Shaping a nanobody against a DUF4258 protein

A histidine sits at the end of a helix, with one glutamate just before it and two more shortly after. This acidic stretch belongs to our target, a DUF4258 domain-containing protein from Chloroflexota. All structures and binding outcomes here are computed, not measured.

Target: MSANLVITDHARQRMARRNVSKQQLSFILEHGEETHCAGARLVHLRRKDIPEPLRRVDKFARLEGVTVVLSSDSPTVMTVWRNRRHGLRRIRDKPRYSC

Starting nanobody: EVQLVESGGGQVETGGSLRLSCQASGSTINFSKTAWFRQRPGKEREFVATITAANGHTTYGSSVKGRFTISRDNAKSTVYLQMNSLKPEDTAVYYCYAYRLGRVSWGQGTQVTVSS

In silico complex, binder last:
Amino acid sequence: MSANLVITDHARQRMARRNVSKQQLSFILEHGEETHCAGARLVHLRRKDIPEPLRRVDKFARLEGVTVVLSSDSPTVMTVWRNRRHGLRRIRDKPRYSC
Amino acid sequence: EVQLVESGGGQVETGGSLRLSCQASGSTINFSKTAWFRQRPGKEREFVATITAANGHTTYGSSVKGRFTISRDNAKSTVYLQMNSLKPEDTAVYYCYAYRLGRVSWGQGTQVTVSS
């Protein structure tokens, strides 16, 4: 059985602000590392998660560091974050991975 | 289009073990994030486990960590869920799902029943 991903209005607004298309969202969900937090699933795309030929293609390369937040109990995209690489506070404050 | 088939469900006593299998047609599952979730009677579906396509990183729901293990055999296009130390609260329909091209695919589910 199959269905399209459900994308909330909040997630659509965040995707537009971060210039993330539905195709790019699908790419992140397919390749990204998943962590489970109470109430949410986080899918984060690292550079090593991008197949090497695609790392040279801007459309995919610029997705490094994007996190998609899914509902823990349905195929619903709740929001999208772009984690800035940098700063020790941001590394320590990445509750999106360590919940 | 991917078809997912779950198998390995059944009835088992508390403390027992079962291994669930999720097989996909073709090789798509090898390149897709694959996961298990379950639905207990009268409850919302809940996350059980995932395995990523790229590096095989696994993540578990808090209620199953330490008891369940997700794994993949790429040659067979199959993802497994080894369930040990089963408890009555593990009774549920277990679903395998995969993400591909903006779509979520899932199987029909397999019933697991854990008796006292």
């Amino acid at each position: 059985m199959s269905a399209n991903l459900v994308i909330t209005d909040h997630a659509r607004q965040r995707m537009a602000r971060r210039n993330v298309s539905k195709q790019q969202l699908s790419f992140i969900l397919e390749h990204g590392e998943e962590t489970h937090c109470a109430g949410a699933r986080l899918v984060h795309l690292r550079r090593k998660d991008i197949p090497e030929p695609l790392r040279r293609v801007d459309k995919f390369a610029r997705l490094e560091g994007v996190t998609v937040v899914l509902s823990s109990d349905s195929p619903t995209v709740m929001t999208v974050w772009r984690n800035r690489r940098h700063g020790l506070r941001r590394i320590r404050d990445k509750p999106r991975y360590s919940c | 289009e991917v078809q997912l088939v779950e198998s390995g469900g059944g009835q088992v006593e508390t403390g027992g073990s079962l291994r669930l299998s999720c097989q996909a047609s073709g090789s798509t599952i090898n390149f897709s994030k694959t996961a298990w979730f379950r639905q207990r009677p009268g409850k919302e579906r809940e996350f059980v486990a995932t395995i990523t396509a790229a590096n095989g990183h696994t993540t578990y729901g808090s209620s199953v960590k330490g008891r369940f293990t997700i794994s993949r055999d790429n040659a067979k296009s199959t993802v497994y869920l080894q369930m040990n130390s089963l408890k009555p609260e593990d009774t549920a329909v277990y679903y395998c799902y995969a993400y591909r091209l903006g779509r979520v695919s899932w199987g029909q589910g397999t019933q697991v029943t854990v008796s006292s």

Numbering runs sequentially along each chain, not by an antibody scheme. Every edit is to the binder, whose starting version, our first lead, has no reliable predicted pose.

Problem: Does S32N/K33R/S105I hurt or help binding?

Solution: It helps, by prediction, and becomes the current lead. A pose emerges in which CDR1's Arg33 forms a salt bridge with target Glu34 and hydrogen-bonds to the target's Leu29 backbone, despite the like charge of target Arg41 nearby. Binder Asn32 hydrogen-bonds to target His31, while CDR3's Ile105 only grazes the target's N-terminus. No edit can claim the gain alone.

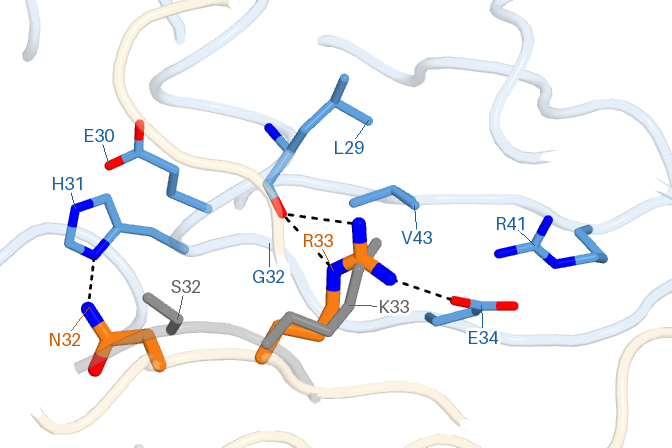
K33R and S32N near target Leu29, His31, Glu34 and Arg41, with old side chains gray, new ones orange and target residues blue. Dashes in these pictures mark polar contacts in a single prediction; a bond that most other predictions lack is treated as absent in the text.

Problem: Is the Y97L variant a weaker or stronger partner?

Solution: Much stronger, the prediction says, and it takes the lead. In CDR3, leucine rests against target Pro75 just as tyrosine does. Binder Arg33 gains a backbone hydrogen bond with target Glu30, but the contacts hardly explain so large a gain.

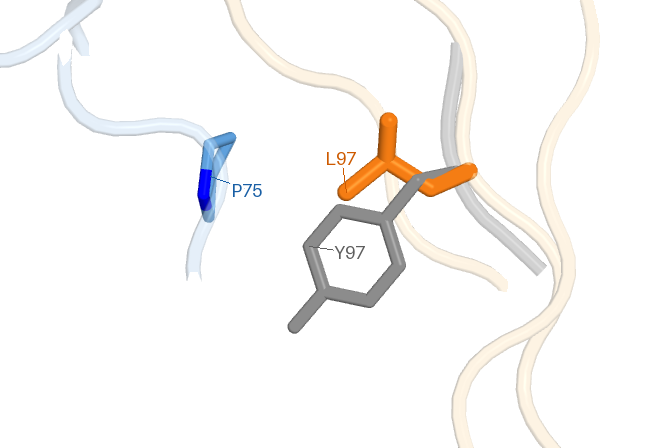
Y97L beside target Pro75.

Problem: Is G102L worth synthesizing for tighter binding?

Solution: Probably not; predicted binding is about unchanged, so the lead stays. This CDR3 position hydrogen-bonds through its backbone to target Leu5 and Ser26. Leucine preserves that and adds packing against target Lys22 and Ser26, to no evident benefit.

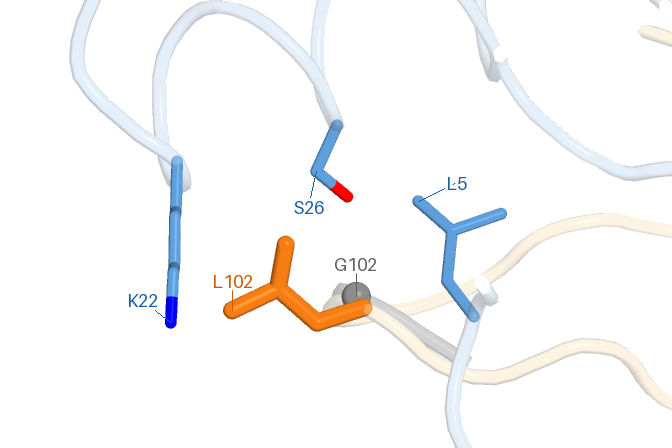
G102L near target Leu5, Lys22 and Ser26.

Problem: Would N32L/R100A/V104F bind more weakly or strongly than the current lead?

Solution: Far more weakly, as modelled, and it is dropped. Binder Leu32 cannot keep asparagine's hydrogen bond to target His31, and Ala100 gives up a faint touch on the target's helix. Binder Phe104 retains valine's contacts with target Ala3, Leu5 and Pro75. Losing His31 may matter, though no edit is isolated.

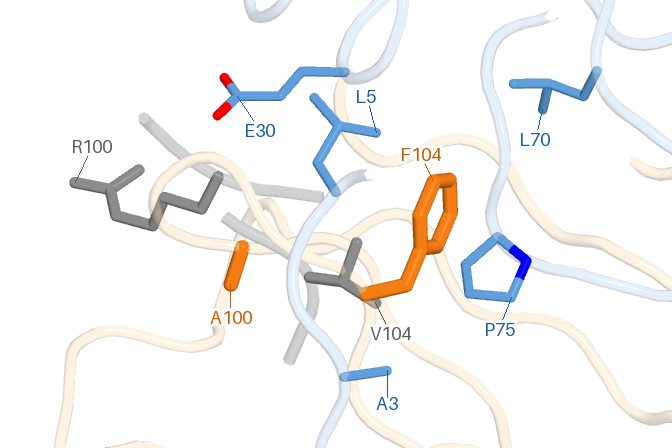
V104F and R100A near target Ala3, Leu5, Glu30 and Pro75.

Problem: Could R33K/Y99Q/R100Q cost the binder some grip?

Solution: Yes, the predicted grip loosens sharply, so the lead stands. Binder Lys33 keeps the salt bridge to target Glu34 but loses target Val43. In CDR3, Tyr99 lies against target Leu5, Leu29 and Pro75, a nonpolar patch that polar glutamine scarcely reaches. Binder position 100 stays marginal.

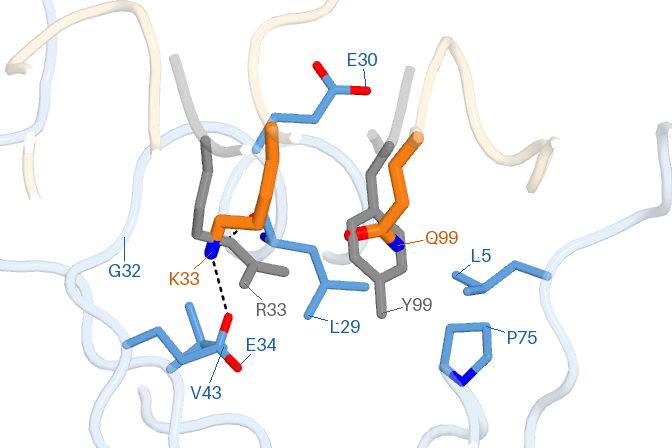
R33K and Y99Q near target Leu5, Leu29, Glu34 and Val43.

Problem: Is binding impaired by A54S/G102Q/I105P?

Solution: Yes, severely in the prediction, with no reliable pose, and the variant is discarded. In the lead, binder Ala54 (CDR2) and Ile105 only brush the target. Proline might distort the strand beside binder Val104, which pairs with target Ala3, but that is conjecture.

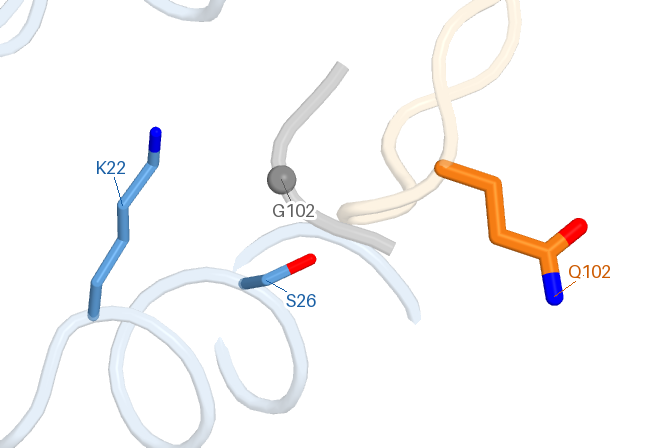
G102Q laid onto the lead's pose, near target Lys22 and Ser26.

Problem: Does T59Y/L97P/R103F hurt or help?

Solution: It hurts predicted binding and is set aside. In CDR2, Tyr59 loses threonine's hydrogen bond to the target's Glu34 backbone. Binder Pro97 lets go of target Pro75. CDR3's Phe103 packs against target Asn4 but cannot supply arginine's hydrogen bonds to target Ser2 and Asn4.

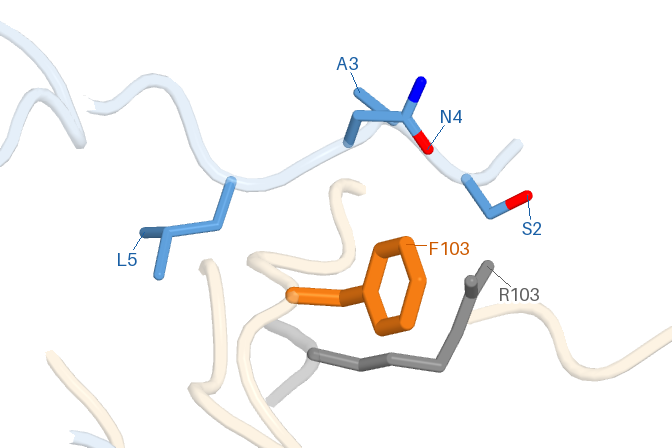
R103F beside target Ser2, Ala3 and Asn4.

Problem: Does R33T/Y99Q/R103S make a weaker or stronger partner?

Solution: A far weaker one, as computed, with no dependable pose, so nothing carries forward. Shorter side chains replace the binder residues that reach target Glu34, Leu29 and Asn4, plausibly removing several supports at once.

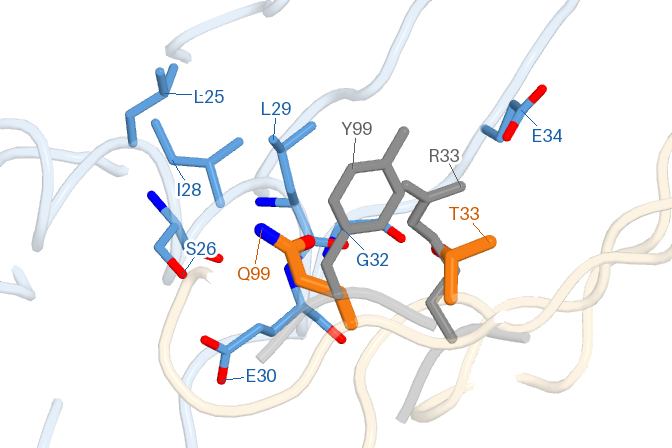
R33T and Y99Q laid onto the lead's pose, near target Leu29, Glu30 and Glu34.

Problem: If tighter binding is the goal, is N55D/H57S/G102A worth making?

Solution: Probably not; modelled binding is level and the lead remains. CDR2's Asp55 trades a hydrogen bond to target Glu33 for salt bridges with target Arg46 and Lys48. Binder Ser57 loses histidine's hydrogen bonds to target Glu33 and Glu34, while Ala102 keeps the backbone bonds. Gains and losses may cancel.

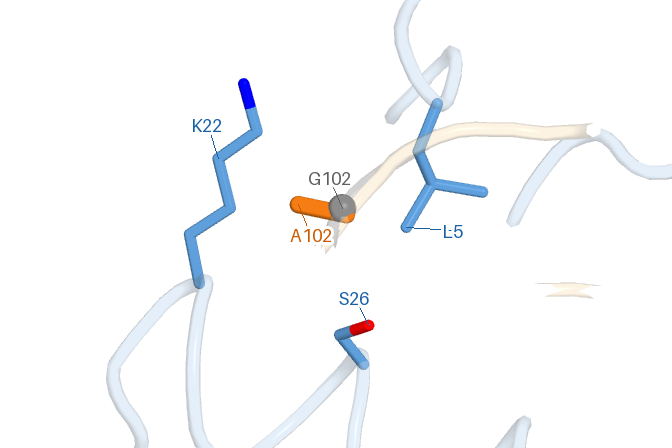
G102A near target Leu5, Lys22 and Ser26.

Problem: Would R33M/V104Q/I105V bind more weakly than the current lead, or more strongly?

Solution: Far more weakly, the model predicts, with no trustworthy pose, and it is dropped. Methionine lacks the charge to pair with target Glu34, and glutamine puts a polar group where valine meets target Leu5 and Pro75. Either could contribute, as could the trim at binder position 105.

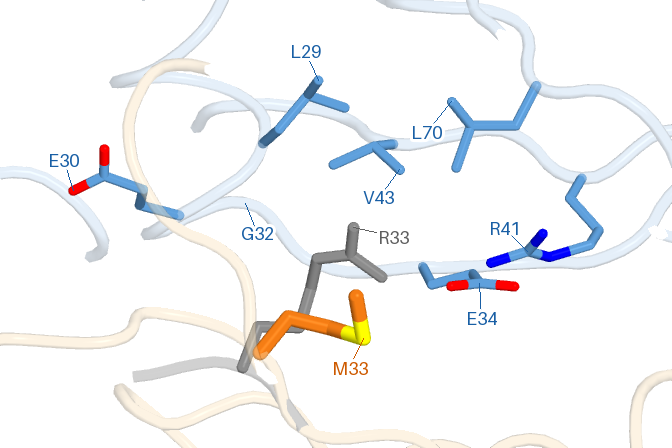
R33M laid onto the lead's pose, near target Leu29, Glu34 and Arg41.

Problem: Could H57S/L101G/I105S loosen the grip?

Solution: Yes, the predicted grip loosens, and the lead stays. Binder Ser57 holds target Glu33 but loses the Glu34 backbone. CDR3's Gly101 keeps a backbone hydrogen bond to target Glu30 and loses the one to Ser26, perhaps through added flexibility. A new bond from binder Ser105 to target Ser2 apparently does not compensate.

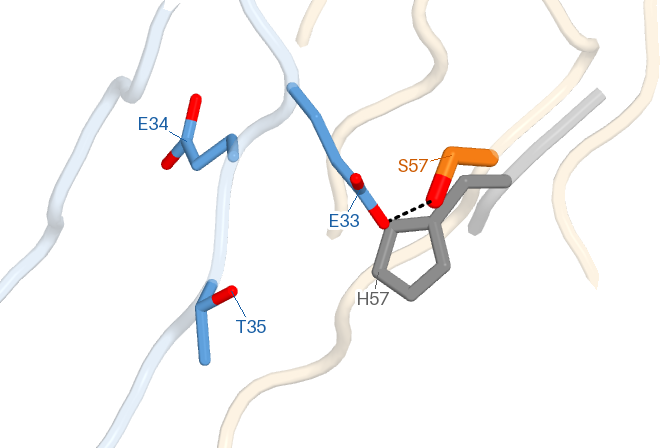
H57S beside target Glu33, Glu34 and Thr35.

Problem: Does T52Y/T59S/G102S impair binding?

Solution: Yes, heavily by prediction, so it is not kept. CDR2's Tyr52 touches more of target Gly32 through Glu34 than threonine does, Ser59 moves its hydrogen bond from target Glu34 to His36, and Ser102 preserves the backbone bonds. Binder His57 and Tyr99 lose hydrogen bonds to the target's backbone, so the added bulk may unsettle the fit.

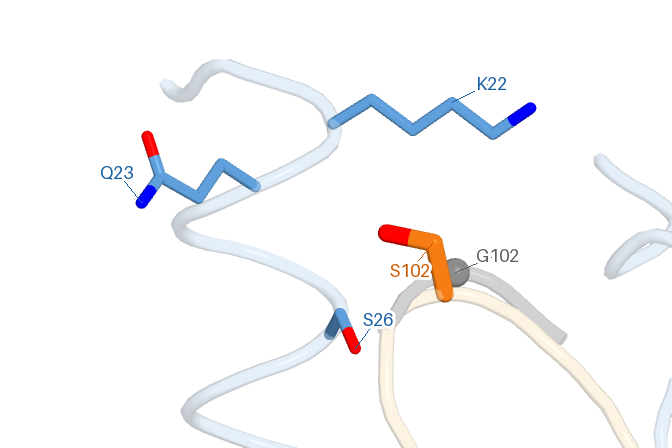
G102S near target Lys22, Gln23 and Ser26.

Problem: Does Y99L hurt or help binding?

Solution: It hurts predicted binding greatly and is discarded. Tyrosine spans target Leu5, Leu29 and Pro75 and hydrogen-bonds to the Pro75 backbone, whereas leucine merely grazes Leu5. This lone edit suggests that hydrophobicity is not enough: the patch seems to need the ring's reach, and possibly its hydroxyl.

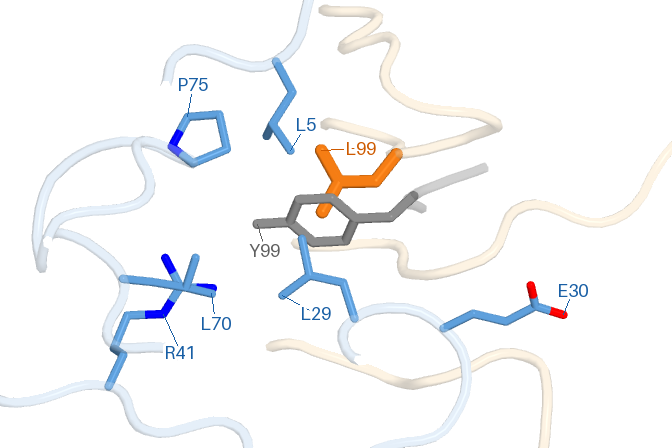
Y99L near target Leu5, Leu29, Leu70 and Pro75.

Problem: Is T50D/R100E/R103L a weaker or stronger partner?

Solution: Much weaker, as modelled, leaving the lead in place. CDR2's Asp50 brings negative charge beside target Glu34, where threonine simply packs, and binder Glu100 does likewise beside target Glu30. Repulsion is a likely cost, alongside binder Leu103 losing the hydrogen bonds to target Ser2 and Asn4.

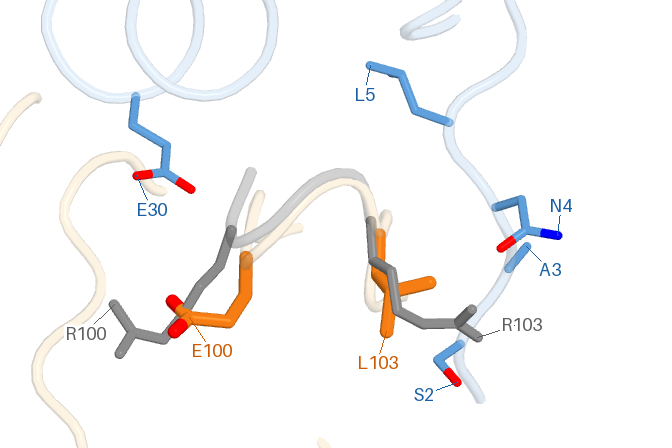
R103L and R100E near target Ser2, Asn4 and Glu30.

Problem: Is T52K/Y99R/G102A worth synthesizing for a tighter hold?

Solution: No, it is predicted to bind far worse, without a reliable pose, and is dropped. Lysine replaces a threonine that hydrogen-bonds to the target's Gly32 backbone, and arginine puts charge where tyrosine covers nonpolar target residues. Binder Ala102, tolerated earlier, is the less likely cause.

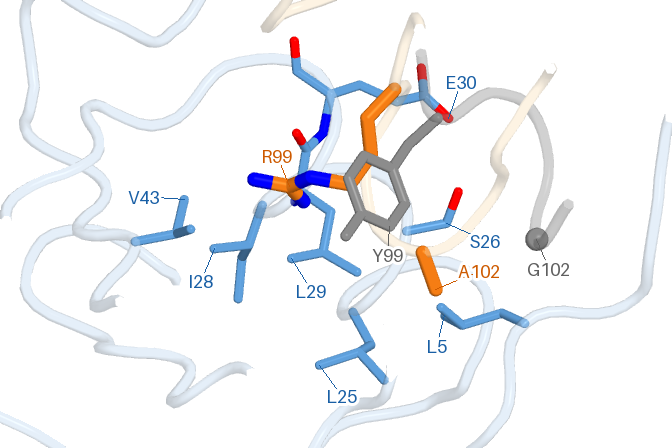
Y99R and G102A laid onto the lead's pose, near target Leu5, Ser26 and Leu29.

Problem: Would R33Y/T50H/Y99M bind more weakly or strongly than the current lead?

Solution: Far more weakly, by computation, with no convincing pose, so the lead holds. The binder loses its salt bridge to target Glu34, gains a bulkier residue beside that glutamate, and gives up the ring on target Leu29. Their separate costs are unknown.

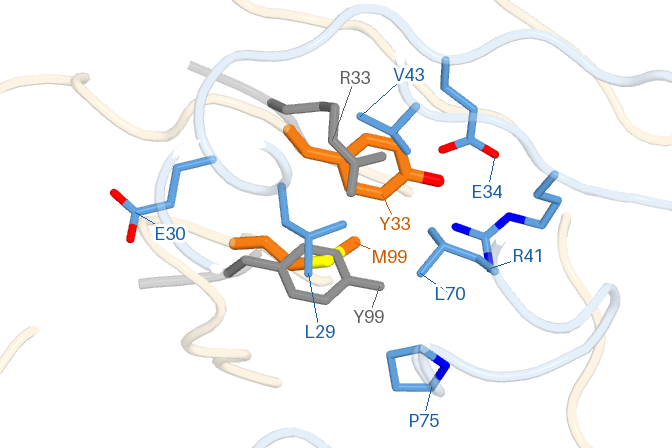
R33Y and Y99M laid onto the lead's pose, near target Leu29, Glu34 and Pro75.

Problem: Could N32S/L97K/G102L cost the binder some grip?

Solution: No, the predicted grip tightens, and this becomes the current lead. The pose shifts. Binder Lys97 gives up leucine's contact with target Pro75 and takes over the salt bridge to target Glu34, still near target Arg41, while binder Arg33 now pairs with target Asp49. Binder Ser32 keeps a hydrogen bond to target His31, and Leu102 packs against target Lys22, Leu25 and Ser26. G102L alone is neutral, so the gain probably depends on the other edits or the combination.

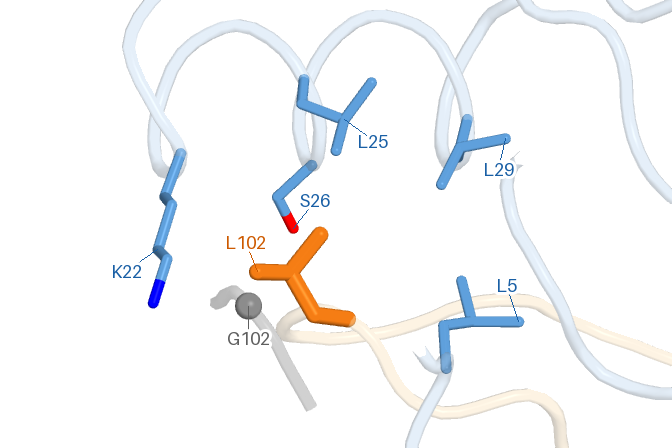
G102L near target Leu5, Lys22, Leu25 and Ser26.

That design is the best overall, with a confidently modelled interface and far better predicted binding than the start. It carries K33R/Y97K/G102L/S105I, with position 32 back to serine.

Final nanobody: EVQLVESGGGQVETGGSLRLSCQASGSTINFSRTAWFRQRPGKEREFVATITAANGHTTYGSSVKGRFTISRDNAKSTVYLQMNSLKPEDTAVYYCKAYRLLRVIWGQGTQVTVSS

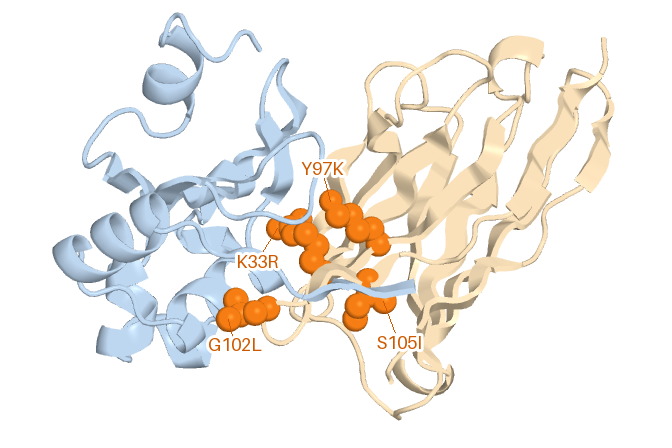
The final complex, with the target pale blue, the binder pale orange and side chains that differ from the start as orange spheres.

The predictions favor a binder whose CDR3 pairs backbone to backbone with the target's N-terminus, through binder positions 102, 104 and 106. The best-supported side chain is binder Tyr99, covering target Leu5 and Leu29. With less isolated evidence, they favor Arg33 and Lys97 facing target Asp49 and Glu34, a small polar residue at binder position 32 for target His31, Arg103 for target Ser2 and Asn4, and valine at binder position 104 against target Leu5. Binder position 102 tolerates glycine, alanine or leucine.

They disfavor replacing binder Tyr99 and, more tentatively, removing the charge of binder Arg33, adding acids beside target Glu30 or Glu34, enlarging binder Thr52, or putting proline at binder positions 97 or 105.